# Design review: a minibinder for a polyhydroxyalkanoic acid system protein

The starting design is a helical minibinder of 94 residues, and modelling cannot place it reliably on its target, a polyhydroxyalkanoic acid system protein from Pseudobdellovibrionaceae. All structures and effects on binding described here come from computation, not from experiment.

Target sequence: MPKFKFDLQAPLDSATAYNKIKTLLSGENDFKKFDPKVSCNFDDPSKKCNIQGSQFKANLAIQPQDSNSSKIAIEVEVPLALSLFKGKIQEAIEKNLKRIL

Starting design: NELRRLRIRRRMRRWFIEALRLYRAEGVPFEEERLEEAAQLLAQSVIYYVEEEEREGEYDYYDYYDYYYEEEEDPEINYLWRKYSRRFDEIILQ

Backbone model:
Amino acid sequence: MPKFKFDLQAPLDSATAYNKIKTLLSGENDFKKFDPKVSCNFDDPSKKCNIQGSQFKANLAIQPQDSNSSKIAIEVEVPLALSLFKGKIQEAIEKNLKRIL
Amino acid sequence: NELRRLRIRRRMRRWFIEALRLYRAEGVPFEEERLEEAAQLLAQSVIYYVEEEEREGEYDYYDYYDYYYEEEEDPEINYLWRKYSRRFDEIILQ
Repeated sequence: MPKFKFDLQAPLDSATAYNKIKTLLSGENDFKKFDPKVSCNFDDPSKKCNIQGSQFKANLAIQPQDSNSSKIAIEVEVPLALSLFKGKIQEAIEKNLKRIL
Repeated sequence: NELRRLRIRRRMRRWFIEALRLYRAEGVPFEEERLEEAAQLLAQSVIYYVEEEEREGEYDYYDYYDYYYEEEEDPEINYLWRKYSRRFDEIILQ
């Protein structure tokens, strides 16, 4: 499955950003609207989220940047047919994350 | 509703043709099972994005350009689009 990666900056420390993202992914979200069978796994010590759908995967790693900011490293794996949508997929993820960060 | 279906169908044509071009560039064979899966995934994705645009009041600039899109010259890709266009119509009408 093709992979694409991008980063998002957050004006929050890594612990705060991770907790906000975990809360978003634990509730109702666009991944579940697109694929109701999506599952999310969290590794709190490493501040990583693994999102597994029937036909896609995503990984988020929340990394400290300085004392009050974080970098959210995002990796998405999609079937080749969907790789043409990578710009729209990235835009949707950024939009959803920016609402909470 | 009829306008929404037309937007979906035009976008499906654009994205399906681009997916076939990508498969050819990557050396992926045009197998029927793979193409049927691609058609289903693309239809679901286009429907999702059109609905998101409607909810947010956004308009996809590319819908306008689909009317003026240059005809695809590759005869195999044109054949595959015509073959699968009925499948897309079925999915959209659900």

Each variant is built on the best design so far, called the reference, and is compared with it. Target residues are labelled as such, and all others belong to the binder.

## Leu42Val/Ser45Met

Together, Leu42Val and Ser45Met in helix 2 are predicted to be strongly advantageous. The binder now takes up a defined position, with Met45 against target Phe34, Leu82, Phe85 and Ile89, while Val42 makes no lasting contact. A long, flexible, nonpolar side chain plausibly suits this hydrophobic patch better than a small polar serine, although the variant does not separate the two substitutions. It becomes the reference.

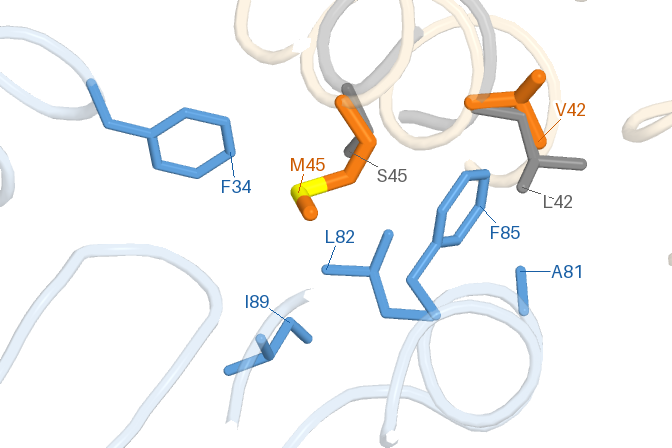
Leu42Val/Ser45Met, with old side chains in gray, new ones in orange, and target Phe34, Ala81, Leu82, Phe85 and Ile89 in blue. Here and below, any dashes link polar atoms that lie close in one sampled model; a bond that most other predictions lack is treated as absent in the text.

## Met45Trp

Met45Trp is predicted to be damaging. Tryptophan still meets target Phe34, Leu82 and Ile89 but loses target Phe85, suggesting that a rigid ring follows the patch less well than methionine. New contacts, from Ala19 to target Ala81 and from Tyr48 to target Ala92, do not compensate. Met45 stays.

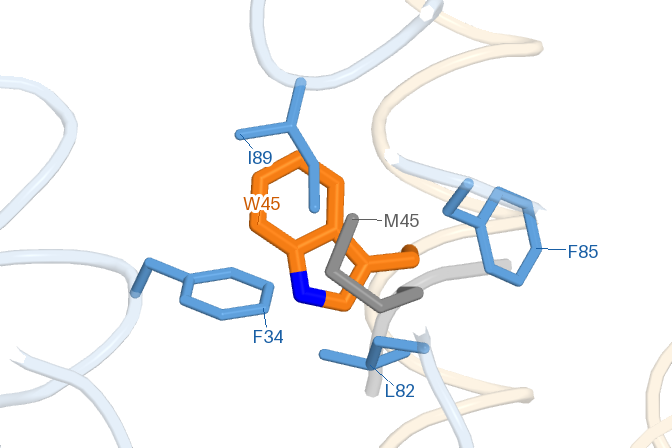
Met45Trp among target Phe34, Leu82, Phe85 and Ile89.

## Glu51Ala

The prediction for Glu51Ala, in helix 2, is damaging. Glutamate only grazes target Lys33, and alanine has no stable partner. Lost charge attraction may contribute, but so faint a contact explains little. The reference keeps Glu51.

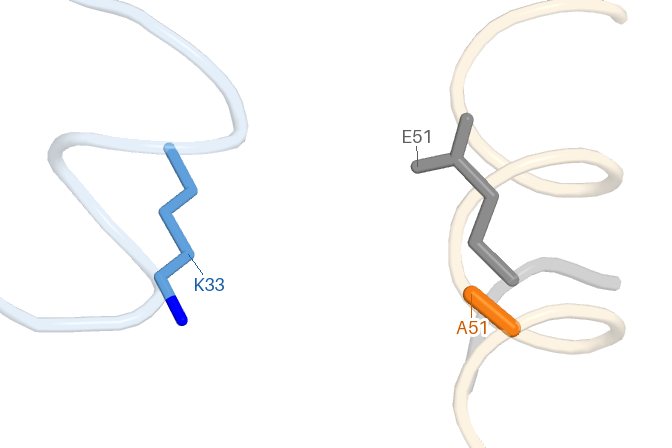
Glu51Ala near target Lys33.

## Met45Arg

Met45Arg is predicted to be severely damaging. The binder no longer has a reliable placement, probably because a charged group is costly to bury among target Phe34, Leu82, Phe85 and Ile89, where methionine sits. The substitution is dropped.

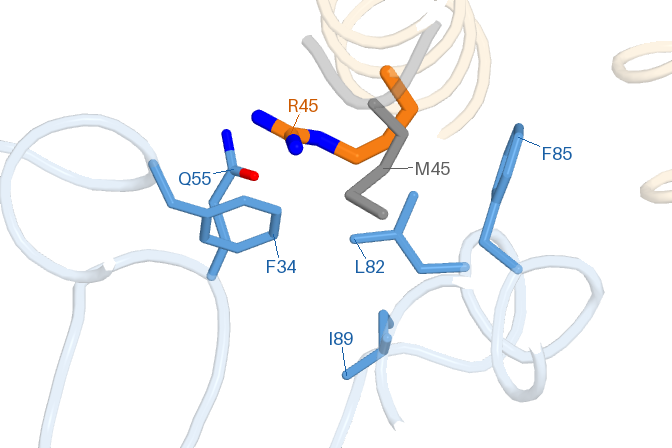
Met45Arg with target Phe34, Gln55, Leu82, Phe85 and Ile89.

## Glu26Phe

In helix 1, Glu26Phe has a strongly damaging predicted effect. Glu26 rests against target Leu80, which might seem a good partner for an aromatic ring, yet with phenylalanine the binder's position becomes uncertain. The contacts do not reveal why. Glu26 is retained.

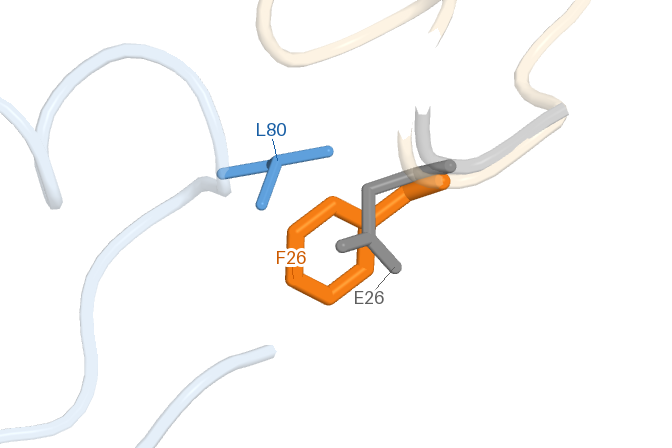
Glu26Phe beside target Leu80.

## Tyr48Ala

Trimming a helix 2 side chain with Tyr48Ala is predicted to be damaging. Tyrosine hydrogen-bonds to target Asp30 and lies against both that residue and target Phe34, whereas alanine reaches neither. The loss appears to outweigh relief from like-charge pairings, Glu52 with target Asp30 and Arg55 with target Lys33. Tyr48 stays.

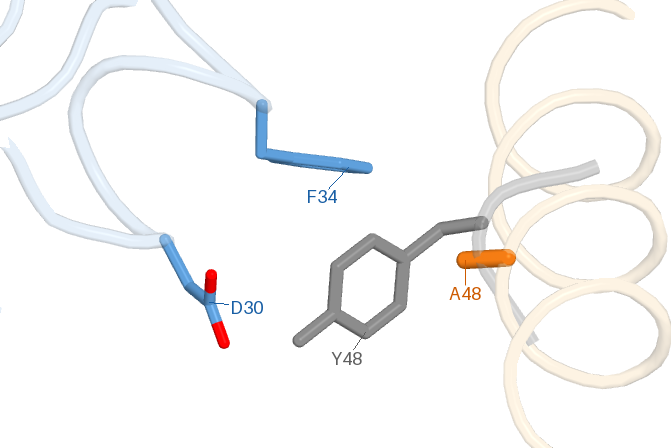
Tyr48Ala with target Asp30 and Phe34.

## Tyr23Leu

Tyr23Leu comes out as damaging in the prediction. From helix 1, tyrosine covers target Leu80 and Ala81, while leucine touches only the former. The ring's reach seems to matter beyond simple hydrophobicity, and the reference is unchanged.

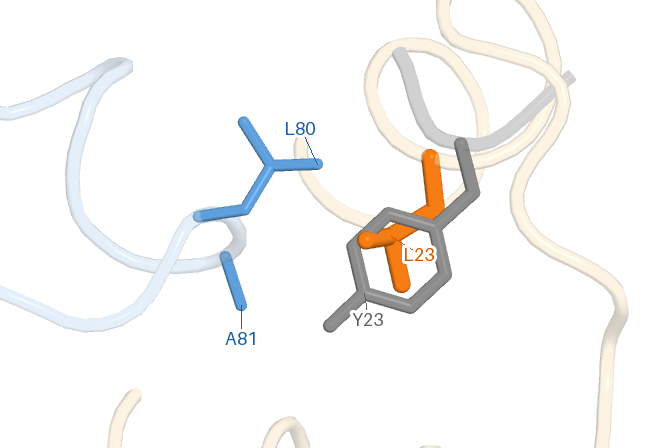
Tyr23Leu next to target Leu80 and Ala81.

## Ala19Leu/Leu41Tyr

The pair Ala19Leu/Leu41Tyr is predicted to be severely damaging. In the reference, Ala19 of helix 1 brushes target Ala81 and Leu84, and Leu41 of helix 2 fits against target Gln55, Pro79 and Leu82. Enlarging both leaves no dependable binding arrangement. Crowding is a reasonable guess, but either substitution could be responsible, and neither is kept.

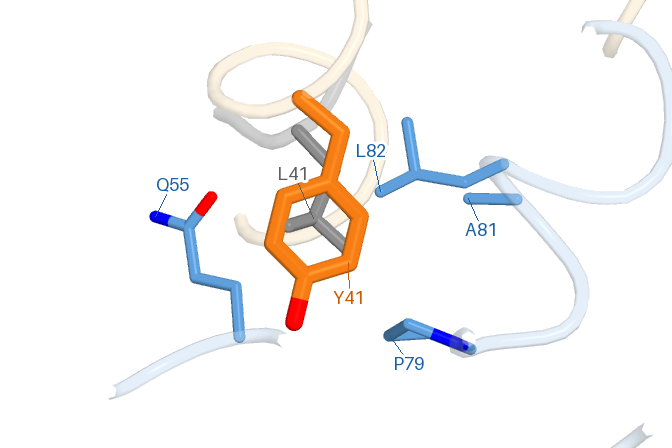
Leu41Tyr with target Gln55, Pro79, Ala81 and Leu82.

## Leu22Tyr

Leu22Tyr, in helix 1, is predicted to be tolerated, with essentially no change. Leucine contacts target Leu80 and Leu84. Tyrosine keeps the first and trades the second for packing and a hydrogen bond with target Ser83. Elsewhere, Val28 replaces Glu26 against target Leu80, and Gln44 gains a hydrogen bond to the backbone of target Phe34. These exchanges apparently balance, and Leu22 remains.

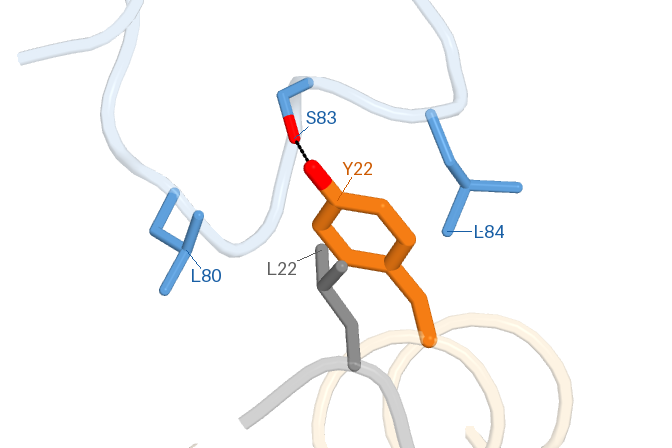
Leu22Tyr alongside target Leu80, Ser83 and Leu84.

## Ala19Met/Tyr23Trp

A damaging effect is predicted for Ala19Met/Tyr23Trp. Both new side chains meet target Ala81, but position 23 loses target Leu80, as do Leu22 and Glu26. Val28 picks up that contact, and Tyr48 gains packing with target Ala92 and a hydrogen bond to target Asn96. The added bulk may shift helix 1, though the two effects cannot be separated. The variant is set aside.

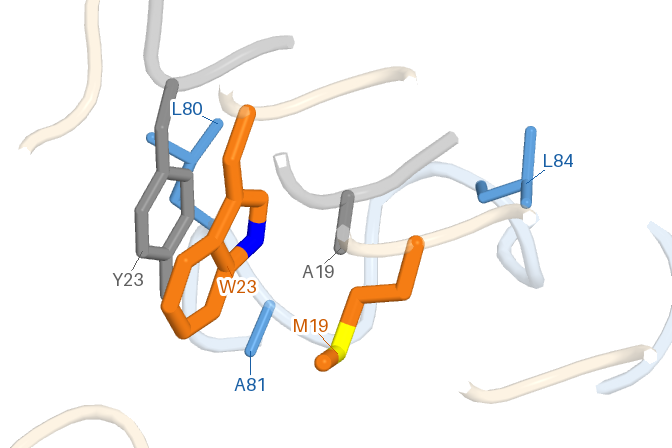
Ala19Met/Tyr23Trp with target Leu80, Ala81 and Leu84.

## Ala19Val

Ala19Val is predicted to be advantageous. Where alanine only skims target Ala81 and Leu84, valine settles against target Ala81, probably filling a small gap. Glu37 also gains a hydrogen bond to target Gln55, and Arg55 is no longer close to the like charge of target Lys33. This variant becomes the reference.

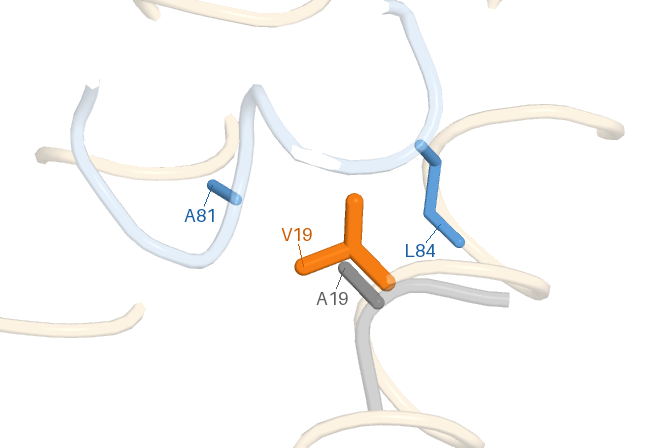
Ala19Val facing target Ala81 and Leu84.

## Trp15Val/Gln44Tyr

Combining Trp15Val and Gln44Tyr is predicted to be damaging. Trp15 in helix 1 spans target Leu84 and Phe85, and valine holds only the latter. In helix 2, Tyr44 gives up glutamine's contact with target Phe34. Tyr49 gains target Phe85, but Tyr48 stops packing against target Asp30. Reduced coverage at either substituted position could account for the result, and neither change is carried forward.

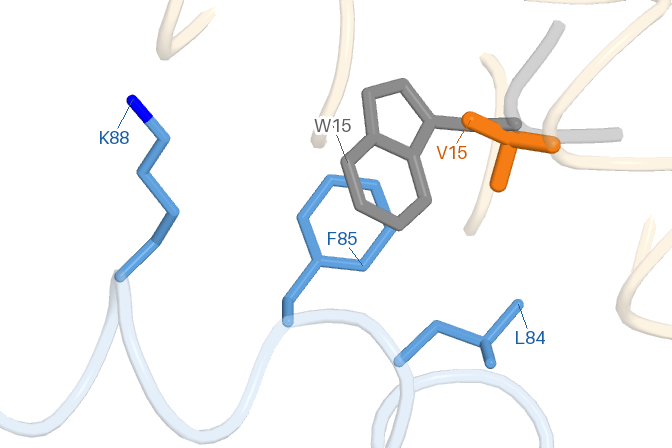
Trp15Val with target Leu84, Phe85 and Lys88.

## Tyr48Thr

For Tyr48Thr, the predicted effect is damaging. Threonine keeps a hydroxyl but loses both the hydrogen bond and the packing with target Asp30. Taken with the alanine variant, this suggests that the position needs tyrosine's length to deliver its polar group. Tyr48 is kept.

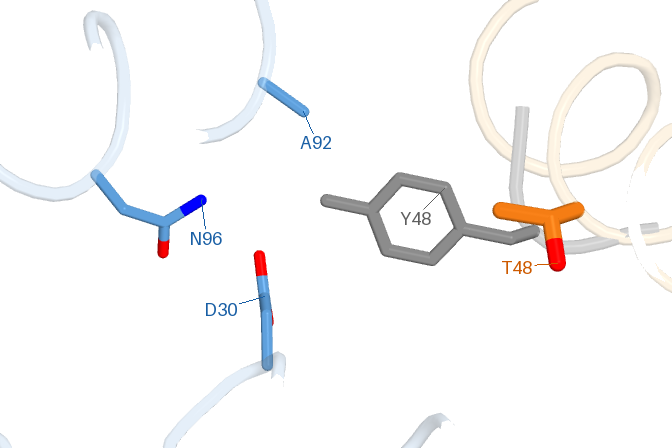
Tyr48Thr with target Asp30, Ala92 and Asn96.

## Leu22Asp

Leu22Asp is predicted to be highly damaging. Aspartate still touches target Leu84 but loses target Leu80, and the hydrogen bond from Glu37 to target Gln55 disappears. Since tyrosine is tolerated here, the likely problem is a short, charged side chain on a nonpolar surface. Leu22 stays.

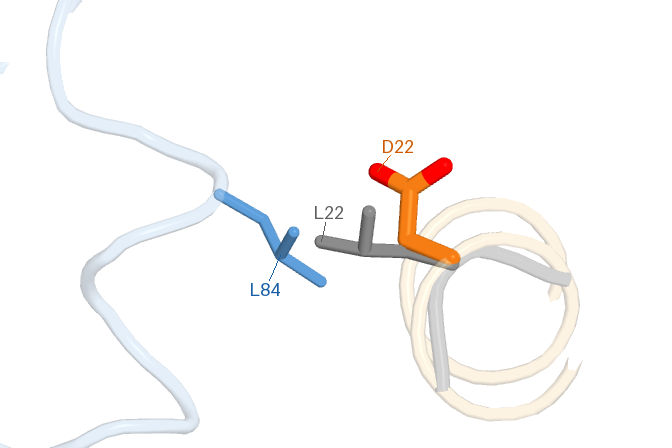
Leu22Asp near target Leu84, with the old binder overlaid on the new pose.

## Tyr61Trp

Tyr61Trp is predicted to be tolerated, leaving the design about level with the reference. Neither ring at this helix 3 position makes a persistent contact with the target, which fits the neutral result. The substitution is not adopted.

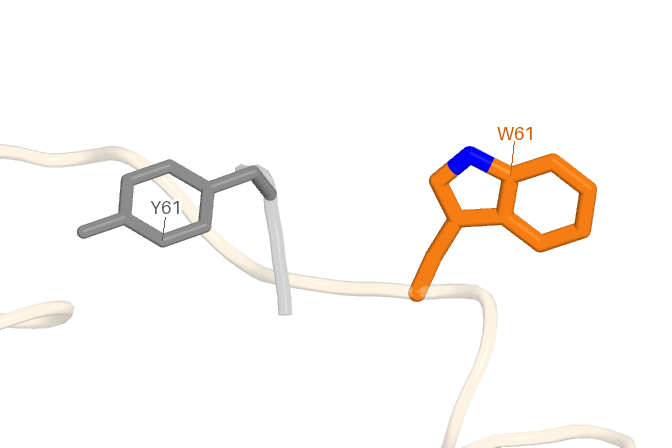
Tyr61Trp, with the old binder overlaid on the new pose and no target residue near enough to draw.

## Met45Asn

Modelling predicts Met45Asn to be damaging. Asparagine retains target Phe34 and Leu82 but falls short of target Phe85 and Ile89. Hydrogen bonds from Glu37 to target Gln55 and from Tyr49 to the backbone of target Lys88 also go. The amide seems too short and polar for the patch, so methionine remains.

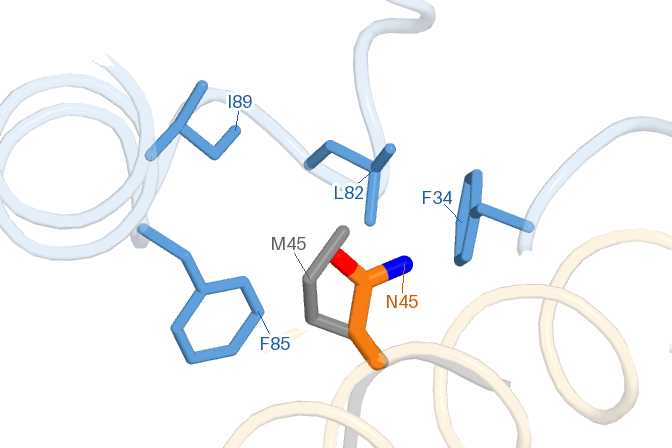
Met45Asn among target Phe34, Leu82, Phe85 and Ile89.

## Leu41Ile/Gln44Ile

Leu41Ile/Gln44Ile is predicted to be damaging. Ile41 keeps target Pro79 and Leu82 but exchanges target Gln55 for target Ala81, while Ile44 meets target Phe34 as glutamine does. Val19 gains target Leu84, but Glu37 loses its hydrogen bond to target Gln55 and Met45 loses target Ile89. Branching close to the backbone may alter how helix 2 sits, though neither substitution is tested alone. Both are dropped.

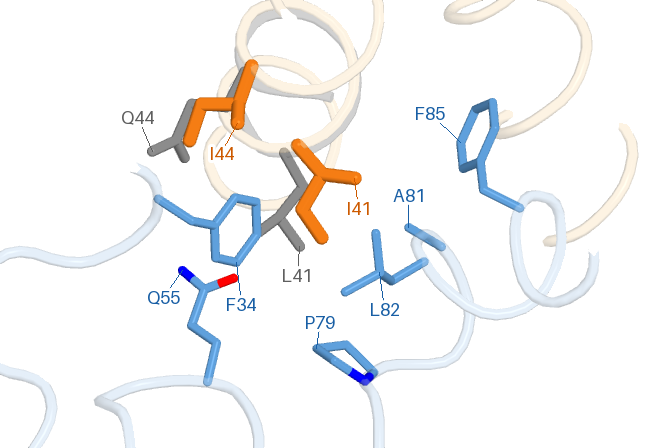
Leu41Ile/Gln44Ile with target Phe34, Gln55, Pro79, Ala81, Leu82 and Phe85.

## Tyr49Ile

In helix 2, Tyr49Ile has an advantageous predicted effect. Tyrosine leans on target Lys88 and hydrogen-bonds to the backbone of target Lys88 and Ile89. Isoleucine gives up those bonds, stays against target Lys88 and adds target Phe85. Extending the nonpolar contact around Met45 appears to be worth more than the polar links. The variant becomes the reference.

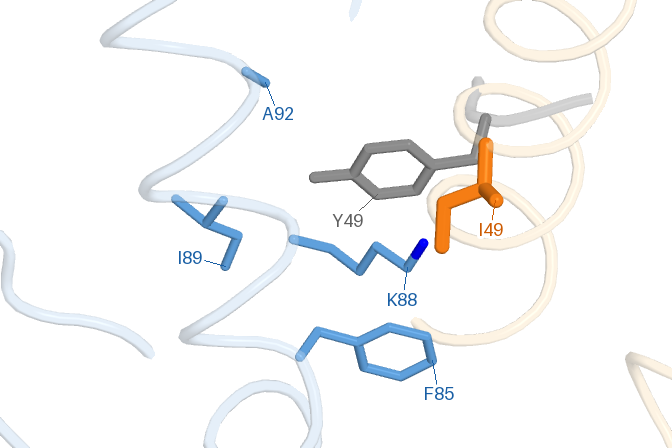
Tyr49Ile with target Phe85, Lys88, Ile89 and Ala92.

## Glu37Ile

Glu37Ile, in helix 2, is predicted to be tolerated, with no appreciable change. Glutamate lies against target Gln55 and hydrogen-bonds to it, whereas isoleucine hardly reaches it. Either that bond contributes little, or a new contact between Leu41 and target Phe34 offsets its loss. The reference keeps Glu37.

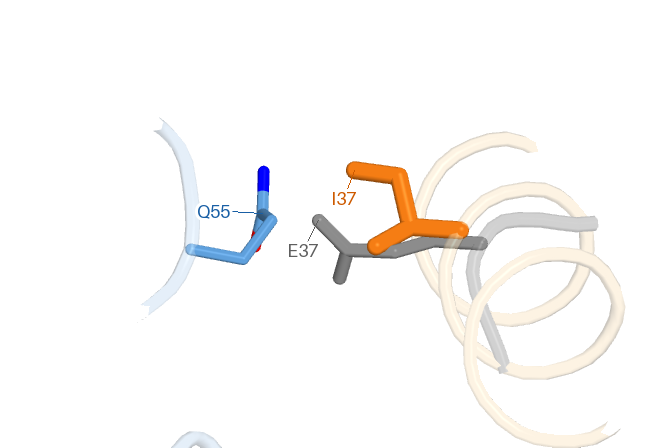
Glu37Ile beside target Gln55.

## The resulting design: Ala19Val/Leu42Val/Ser45Met/Tyr49Ile

The best design carries Ala19Val/Leu42Val/Ser45Met/Tyr49Ile, a combination predicted to be strongly advantageous over the start. Its interface is modelled with confidence and is formed by helices 1 and 2.

Final sequence: NELRRLRIRRRMRRWFIEVLRLYRAEGVPFEEERLEEAAQLVAQMVIYIVEEEEREGEYDYYDYYDYYYEEEEDPEINYLWRKYSRRFDEIILQ

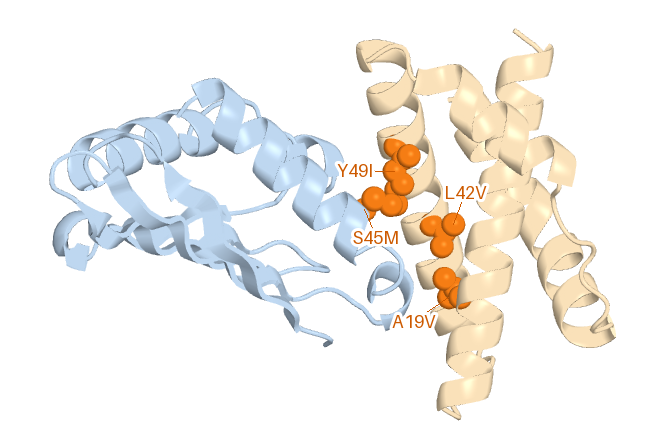
The whole final complex, with the target in pale blue, the binder in pale orange and side chains that differ from the start as orange spheres.

## What this target wants from a binder

The predictions favor well-fitted nonpolar side chains over target Phe34 and the stretch from target Pro79 to Ile89. On helix 2, position 45 does best with flexible methionine, ahead of bulky, polar or charged alternatives, and isoleucine at 49 extends the contact with target Phe85. Position 48 favors tyrosine, which is long enough to hydrogen-bond to target Asp30. On helix 1, the preferences are compact valine at 19, leucine or tyrosine at 22 and tyrosine at 23, together covering target Leu80, Ala81 and the neighboring surface. Trp15, Leu41 and Gln44 also line the interface and look worth keeping, although they are changed only in paired substitutions.

Around this core, the final model has salt bridges from Glu52 to target Arg99 and from Glu56 to target Lys95. Like charges also remain close, with Glu52 near target Asp30 and Arg55 near target Lys33 and Arg99, but no variant tests these binder positions directly. Positions 37 and 61 accept the substitutions tried without benefit.

The predictions argue most strongly against charge on the hydrophobic surface, as with Arg45 or Asp22, against enlarging 19 and 41 together, and against phenylalanine at 26. They also disfavor shortening Tyr23 or Tyr48, or trimming Glu51 despite its faint contact.